The target was a WXG100 family type VII secretion target protein from Mycobacteriaceae.

Target sequence: MTVLHARFSEMIAAAERLIQGSEAVKSRYGSTKTDVEQLLQGSWKGIAPEVHTELWEDWDEGFELVQTAMTEMAMKIIAAAKDFRRASSEL

Starting minibinder sequence: MSDDDDDERERNEEAIEELVDRAEDEITKQLARTRALKRAFRQVKDEAEDDDDGSGGDSGPVKPVVEDILDSLSDIEDVLEDLLDELD

Predicted complex (target, then binder):
């Protein structure tokens, strides 16, 4: 095994941690969304609902952008590590 | 190794760097949005607390729900900061 092979194993582990972090954010997002939707469905519409709704929609969209960016990055790291290991083993 | 493998590795490294920069940018923007949302819900909570000193006609479950939302947003802020640290 070469030093380069060891570095790619570390890259895969880092990508897996990033995926796990992204999934943790997604889980917390789901709980928050449920609480906010319950609040907005109740008779509390007079408590600045326009402010939360606008900020909430921006937050929800930005969360999707973060999830997409993290997933694309992690998948590219994994693919690059696999390609490097294959090329090294062909020697 | 062939020249083709070196070229592909350079392209992959450049693509990964771009994806890291994009992720850092999106996380930084999402932190700002999360903080703005926390400020909005803190204002709602503060208005509900002022009503606690008033008559019994203002009773309602707004404060406990808003507190749960603020706690969740703080947890999300912490995870986003940790992810940003991982990318540095």
């Amino acid at each position: 095994m070469t030093v380069l092979h060891a570095r790619f194993s570390e890259m895969i582990a880092a990508a897996e941690r990033l995926i796990q972090g992204s999934e943790a954010v997604k889980s917390r997002y789901g709980s928050t969304k449920t609480d906010v939707e319950q609040l907005l469905q109740g008779s509390w519409k007079g408590i600045a609902p326009e402010v939360h709704t606008e900020l909430w929609e921006d937050w929800d969209e930005g969360f999707e952008l973060v999830q997409t960016a993290m997933t694309e990055m992690a998948m590219k790291i994994i693919a690059a590590a696999k390609d490097f290991r294959r090329a090294s083993s062909e020697l | 190794m062939s020249d083709d493998d070196d070229d592909e590795r350079e392209r992959n490294e450049e693509a990964i760097e771009e994806l890291v920069d994009r992720a850092e940018d999106e996380i930084t923007k999402q932190l700002a949005r999360t903080r703005a949302l926390k400020r909005a819900f803190r204002q709602v909570k503060d208005e509900a607390e002022d009503d606690d000193d008033g008559s019994g006609g203002d009773s309602g479950p707004v404060k406990p729900v808003v507190e749960d939302i603020l706690d969740s947003l703080s947890d999300i802020e912490d995870v986003l900061e940790d992810l940003l640290d991982e990318l540095d």

All structures described here, and every gain, loss or tie in binding, were computed rather than measured.

## Mutant 1: position 66

With valine 66 changed to arginine, the binder was predicted to hold the target about as firmly as its parent, the starting design. On the binder's second helix, both side chains only grazed target Leu39, so the new charge probably had little to act on. The parent was kept.

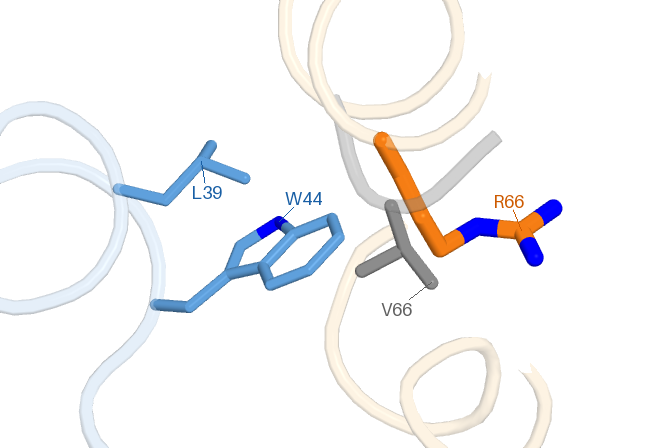
Valine 66 to arginine near target Leu39 and Trp44, with the old side chain in gray, the new one in orange and target residues in blue. Only one of the repeated predictions is pictured each time, with dashes for its possible hydrogen bonds; only those that persist from model to model count as bonds in the text.

## Mutant 2: position 26

Put simply, changing glutamate 26 to proline made the modelled binder stick less tightly. In the first helix, the glutamate had rested against target Leu65 and Val66, whereas proline reached only Leu65. Proline also lacks the backbone hydrogen that helps hold a helix together, which may have added to the cost. The edit was dropped.

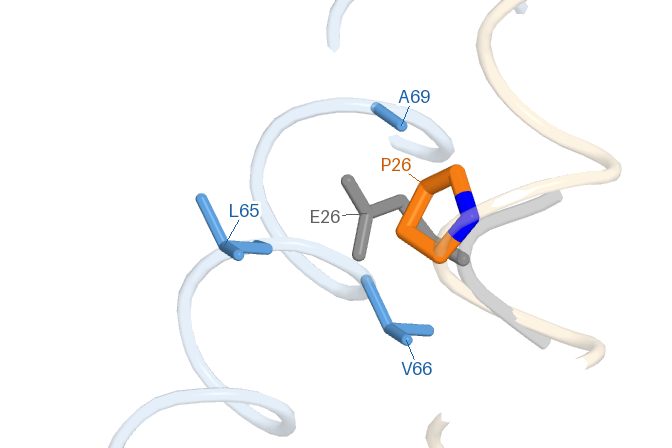
Glutamate 26 to proline beside target Leu65, Val66 and Ala69.

## Mutant 3: positions 27, 37 and 86

The mutant combining isoleucine 27 to tyrosine, leucine 37 to phenylalanine and glutamate 86 to glutamine underperformed the parent in predicted binding. Both rings kept the old contacts, with binder Tyr27 adding target Met70 and binder Phe37 adding target Val36. The glutamine, however, lost the salt bridge to target Arg17. Either that loss or the extra bulk could have been responsible, and none of the edits was kept.

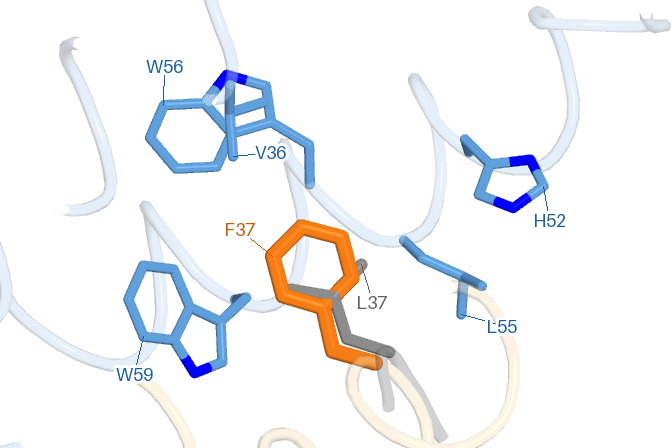
Leucine 37 to phenylalanine among target Val36, Leu55, Trp56 and Trp59.

## Mutant 4: positions 19, 60 and 87

Carrying leucine 19 to phenylalanine, glycine 60 to valine and leucine 87 to lysine, the binder was impaired in computed binding. Phenylalanine kept target Glu72 and Lys76 but lost Met73, while lysine gave up both Leu18 and Met73 of the target. The valine, in the binder's loop, just brushed target Gln38. Removing two leucines from around the same methionine plausibly weakened a hydrophobic patch. The parent stayed.

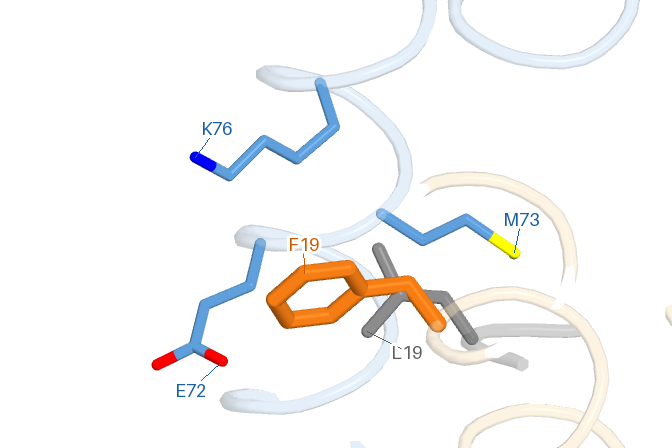
Leucine 19 to phenylalanine by target Glu72, Met73 and Lys76.

## Mutant 5: positions 26, 61 and 83

For glutamate 26 to methionine, proline 61 to phenylalanine and leucine 83 to methionine, the call was that predicted binding went down. Binder Met26 still met target Leu65 and Val66, and the phenylalanine newly reached target Gln38 and Leu39. Binder Met83 added target Leu18 and Met70 to the existing contact with Gly21. These richer contacts did not explain the decline, and the mutant was set aside.

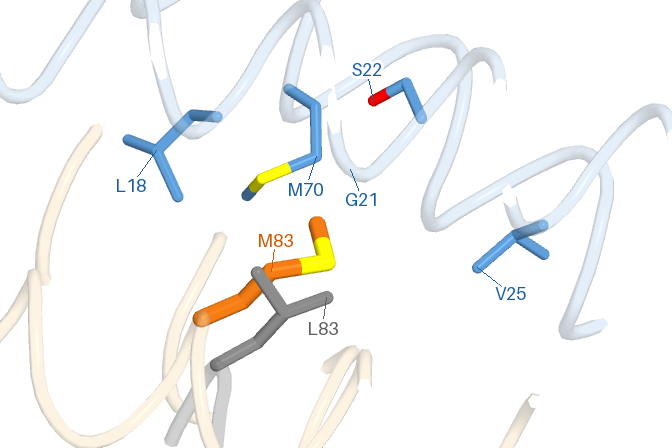
Leucine 83 to methionine near target Leu18, Gly21 and Met70.

## Mutant 6: positions 23, 27 and 37

Carrying alanine 23 to proline, isoleucine 27 to valine and leucine 37 to tyrosine, the design was expected to be a far weaker binder than the parent. Proline pressed against target Ala69 and Met73, which alanine had only skimmed, while the other two positions kept their partners. A distorted first helix or a poorly accommodated tyrosine hydroxyl might account for the large drop. All three edits were discarded.

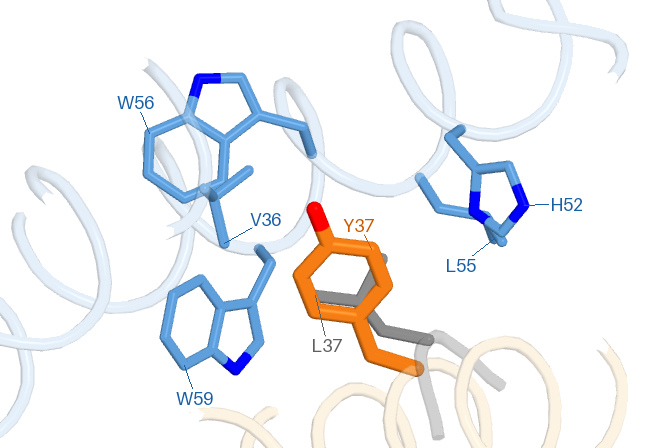
Leucine 37 to tyrosine among target Leu55, Trp56 and Trp59.

## Mutant 7: positions 59, 72 and 83

With serine 59 to alanine, serine 72 to glycine and leucine 83 to arginine, the modelled binder held the target less firmly. Binder positions 59 and 72 had little or no target contact before or after. Arginine kept the leucine's contact with target Gly21 and added Met70, but placing a charge on this nonpolar surface may have been costly. The parent was retained.

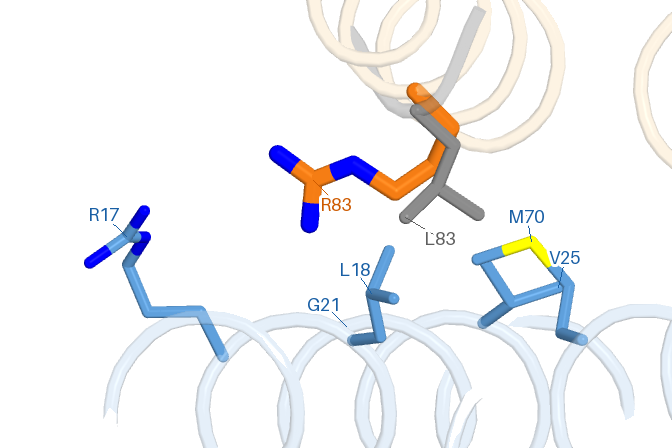
Leucine 83 to arginine near target Arg17, Leu18, Gly21 and Met70.

## Mutant 8: positions 5, 26 and 69

In short, aspartate 5 to methionine, glutamate 26 to tryptophan and isoleucine 69 to valine were together predicted to loosen the binder's grip. Methionine made fuller contact with target Ala87, but tryptophan lost target Val66, keeping only Leu65. The shorter valine held target Val36 and let go of Asp35. These losses may have outweighed a gain at the binder's tip, and the edits went no further.

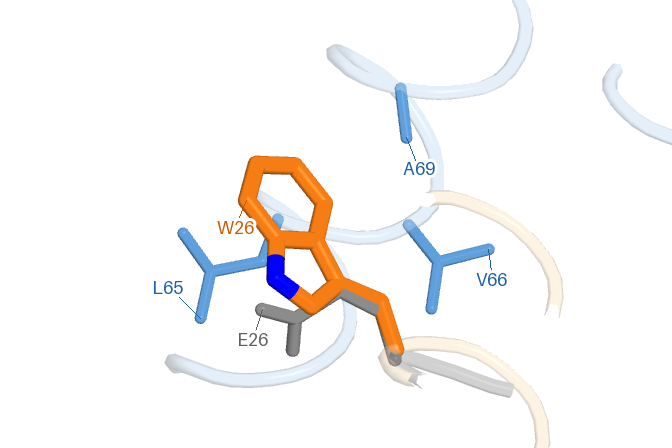
Glutamate 26 to tryptophan beside target Leu65, Val66 and Ala69.

## Mutant 9: positions 8, 72 and 79

The mutant with glutamate 8 to leucine, serine 72 to glycine and valine 79 to methionine outperformed the parent in predicted binding. Leucine made no lasting contact, but it removed a negative charge from beside target Asp83. On the second helix, methionine spanned target Ala24, Val25 and Arg28, where valine had reached only Val25. The glycine hardly met the target. Less repulsion and broader packing were both plausible causes, though neither was tested alone. This mutant became the parent, with all three edits.

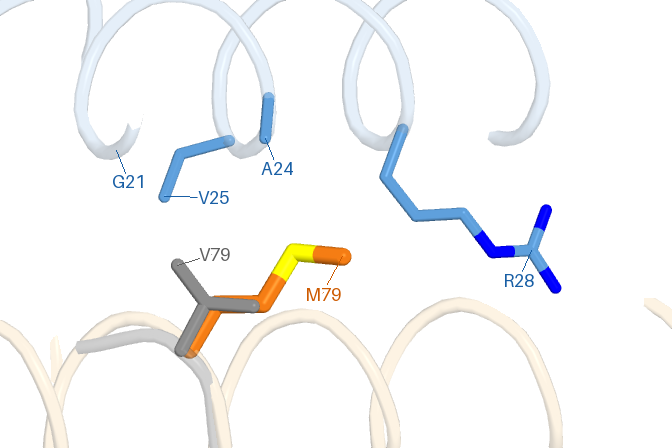
Valine 79 to methionine by target Ala24, Val25 and Arg28.

## Mutant 10: position 23

Carrying alanine 23 to histidine, the binder was impaired in predicted binding relative to its new parent. Alanine had sat against target Ala69, and histidine added target Met73 and a hydrogen bond to Glu72. Elsewhere, binder Glu26 lost target Val66, and binder Gln30 and Ile76 both lost target Phe63. This suggested that the ring wedged open a close-fitting stretch of the interface. Alanine was kept.

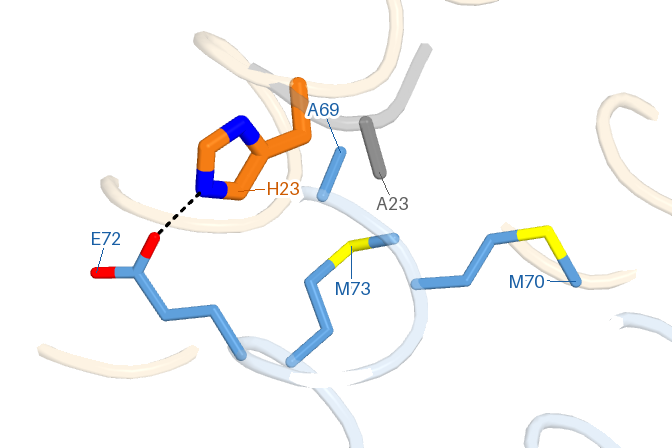
Alanine 23 to histidine facing target Ala69, Met70, Glu72 and Met73.

## Mutant 11: positions 15, 23 and 83

For alanine 15 to glutamate, alanine 23 to histidine and leucine 83 to arginine, the computed call was that binding fell. Glutamate formed a new salt bridge with target Lys76, histidine spread from target Ala69 onto Met70 and Met73, and arginine traded target Gly21 and Met70 for Leu18. Contacts with target Phe63 and Val66 were again lost. The histidine had been unfavorable alone, so it probably contributed. The parent was unchanged.

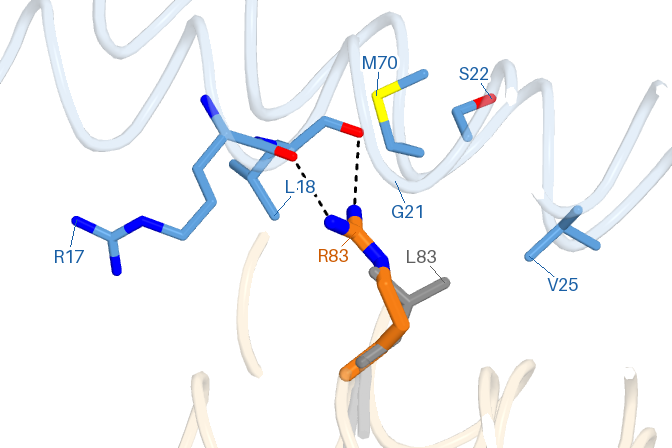
Leucine 83 to arginine beside target Leu18, Gly21 and Met70.

## Mutant 12: position 34

Carrying threonine 34 to asparagine, the design was expected to be a stronger binder than the parent. Threonine, on the first helix, had made a hydrogen bond to target Trp59. Asparagine kept such a bond and also lay against the tryptophan, suggesting that its longer polar side chain fitted better. Nearby packing shifted: binder Glu26 and Ile69 each gained a partner, while binder Ile27 and Ile76 each lost one. This mutant became the parent.

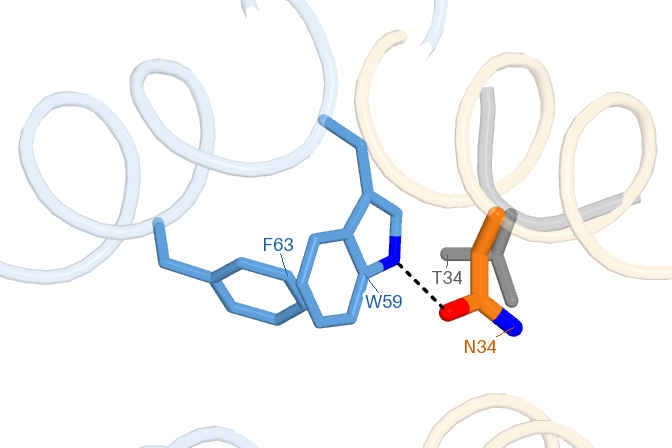
Threonine 34 to asparagine next to target Trp59 and Phe63.

## Mutant 13: position 37

With leucine 37 changed to glutamate, the binder was predicted to hold the target about as firmly as before. Glutamate preserved the packing against target Leu55, Trp56 and Trp59 and added a hydrogen bond to the Trp56 backbone. That bond may have offset the cost of putting a charge among hydrophobic residues. Leucine stayed in the parent.

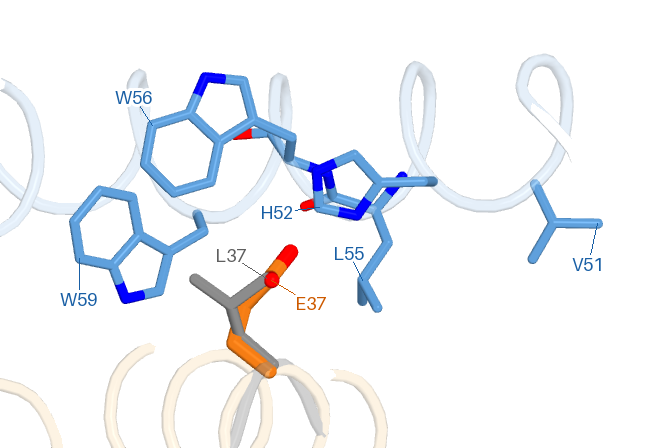
Leucine 37 to glutamate among target His52, Leu55, Trp56 and Trp59.

## Mutant 14: positions 15, 23 and 83 revisited

Put simply, alanine 15 to glutamate, alanine 23 to histidine and leucine 83 to arginine, now on the Asn34 parent, made the modelled binder stick far less tightly. Glutamate again paired with target Lys76, and histidine again extended to target Met70 and Met73. This time arginine kept the leucine's partners and hydrogen bonded to the backbone of target Leu18. Other binder residues lost hold of target Leu39, Phe63 and Ala69, so the new polar bonds apparently could not make up for a poorer fit. The edits were dropped.

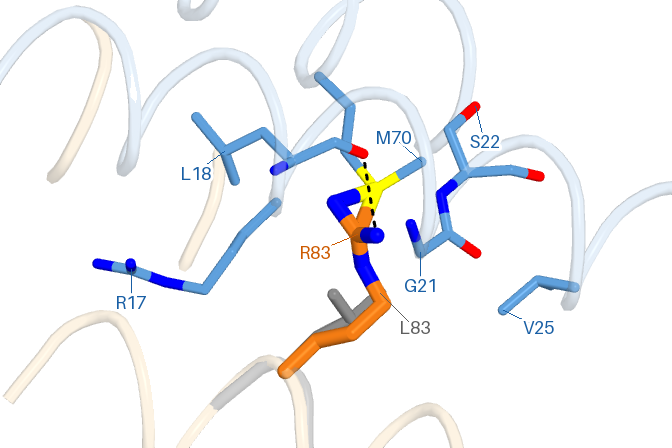
Leucine 83 to arginine by target Arg17, Leu18, Gly21 and Met70.

## Mutant 15: position 5

The aspartate 5 to glycine mutant roughly paralleled the parent in predicted binding. Near the start of the first helix, aspartate had only grazed target Ala87, and glycine made no consistent contact. There seemed to be little to lose at this fringe, and the parent was kept.

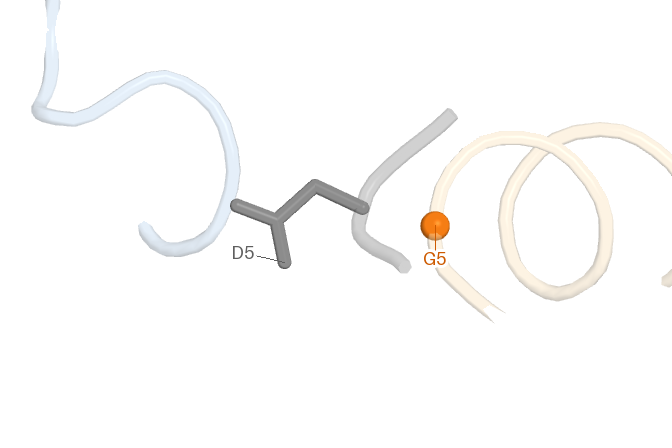
Aspartate 5 to glycine, with the old binder overlaid on the new pose and no target residue near enough to draw.

## Mutant 16: positions 23, 26 and 44

Carrying alanine 23 to histidine, glutamate 26 to leucine and valine 44 to threonine, the binder was greatly impaired in computed binding. Histidine added target Met70, Met73 and a hydrogen bond to the Ala69 backbone, while leucine exchanged target Val66 and Ala69 for Leu65. Threonine gained a hydrogen bond to target His52. Crowding at binder position 23 was again a likely factor, though the other edits may have shared in the loss. None was carried forward.

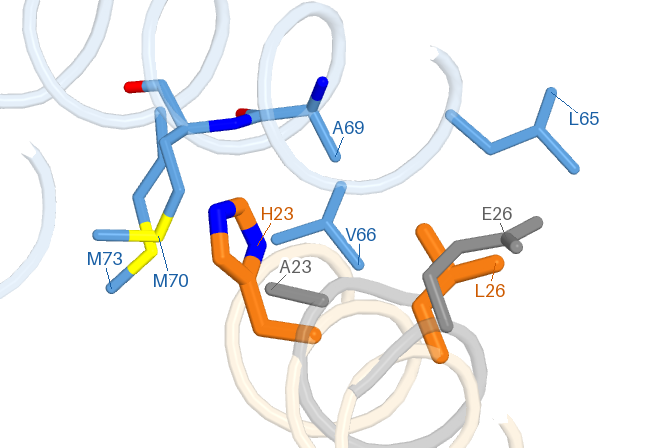
Alanine 23 to histidine and glutamate 26 to leucine along target Leu65, Val66, Ala69, Met70 and Met73.

## Mutant 17: positions 47, 79 and 80

For glutamate 47 to valine, methionine 79 to leucine and leucine 80 to methionine, the call was that predicted binding stayed about flat. Valine picked up target Trp44, leucine kept target Val25 while swapping Arg28 for Ala24, and binder position 80 remained on target Val25. That patch appeared to accept either long hydrophobic side chain. The parent was not replaced.

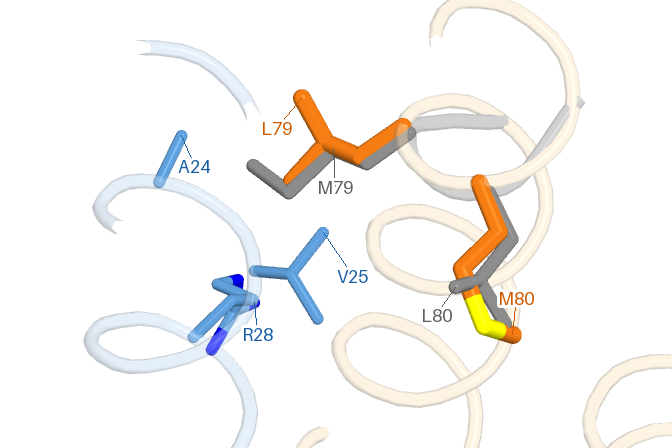
Methionine 79 to leucine and leucine 80 to methionine by target Ala24, Val25 and Arg28.

## Mutant 18: positions 19, 65 and 86

Carrying leucine 19 to asparagine, valine 65 to arginine and glutamate 86 to tyrosine, the design was expected to bind much like the parent. Asparagine retained target Met73 but lost Glu72 and Lys76, and tyrosine kept the glutamate's packing without its salt bridge to target Arg17. Arginine stayed on target Leu39, adding a salt bridge to Asp35 and a hydrogen bond to Gln38. Gains and losses may have cancelled, and the parent stood.

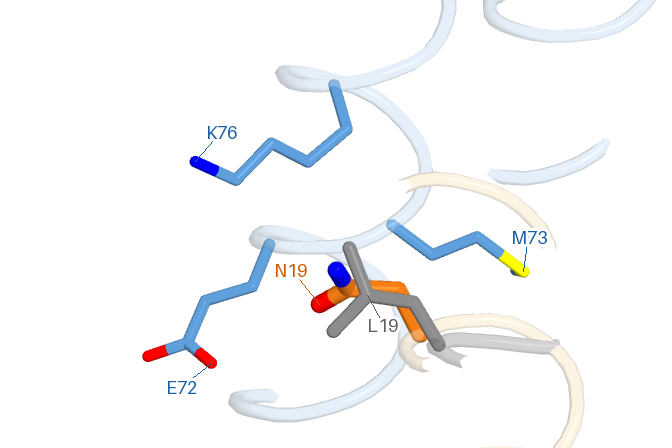
Leucine 19 to asparagine by target Glu72, Met73 and Lys76.

## The final design

The best design was mutant 12, carrying glutamate 8 to leucine, threonine 34 to asparagine, serine 72 to glycine and valine 79 to methionine. Its predicted binding was far better than that of the starting design, and its interface was modelled with confidence.

Final sequence: MSDDDDDLRERNEEAIEELVDRAEDEITKQLARNRALKRAFRQVKDEAEDDDDGSGGDSGPVKPVVEDILDGLSDIEDMLEDLLDELD

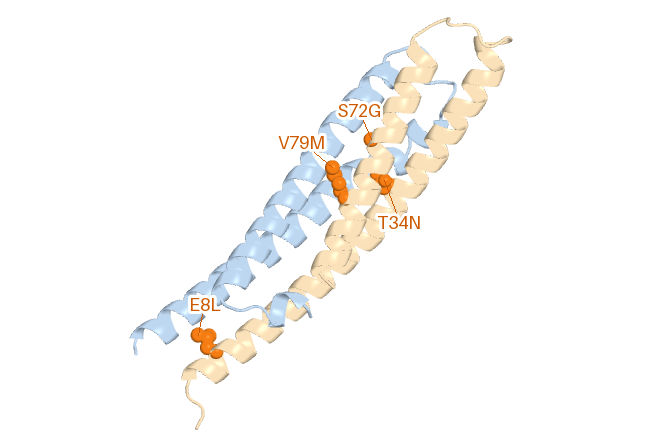
The whole final complex, with the target in pale blue, the binder in pale orange and side chains that differ from the start as orange spheres.

## What the target wants

The predictions favored two helices presenting a long, mostly aliphatic face. On the first, binder Ile16, Leu19 and Val20 covered the target around Met73 and Lys76, and binder Leu37 and Phe41 covered target Leu55, Trp56, Trp59 and Val36. On the second, binder Ile69, Leu73, Ile76, Met79, Leu83 and Leu87 followed the target from Leu39 to Leu18. Methionine or leucine appeared to suit position 79.

Target Trp59 favored amide partners: binder Gln30 bonded to its backbone, and binder Asn34 was the only edit to improve predicted binding alone. Binder Arg22, Asp75 and Glu86 paired with target Glu72, Arg28 and Arg17, respectively. An uncharged residue at binder position 8, near target Asp83, was part of a favored combination.

The predictions also favored keeping the binder's small Ala23 and avoiding proline within the first helix. Every mutant that replaced binder Glu26 or Leu83 fared worse, as did those with an aromatic ring at position 37 or lysine at 87, although nearly all carried other edits too. Extra contacts were a poor guide by themselves, especially when existing packing on target Phe63 and Val66 was lost.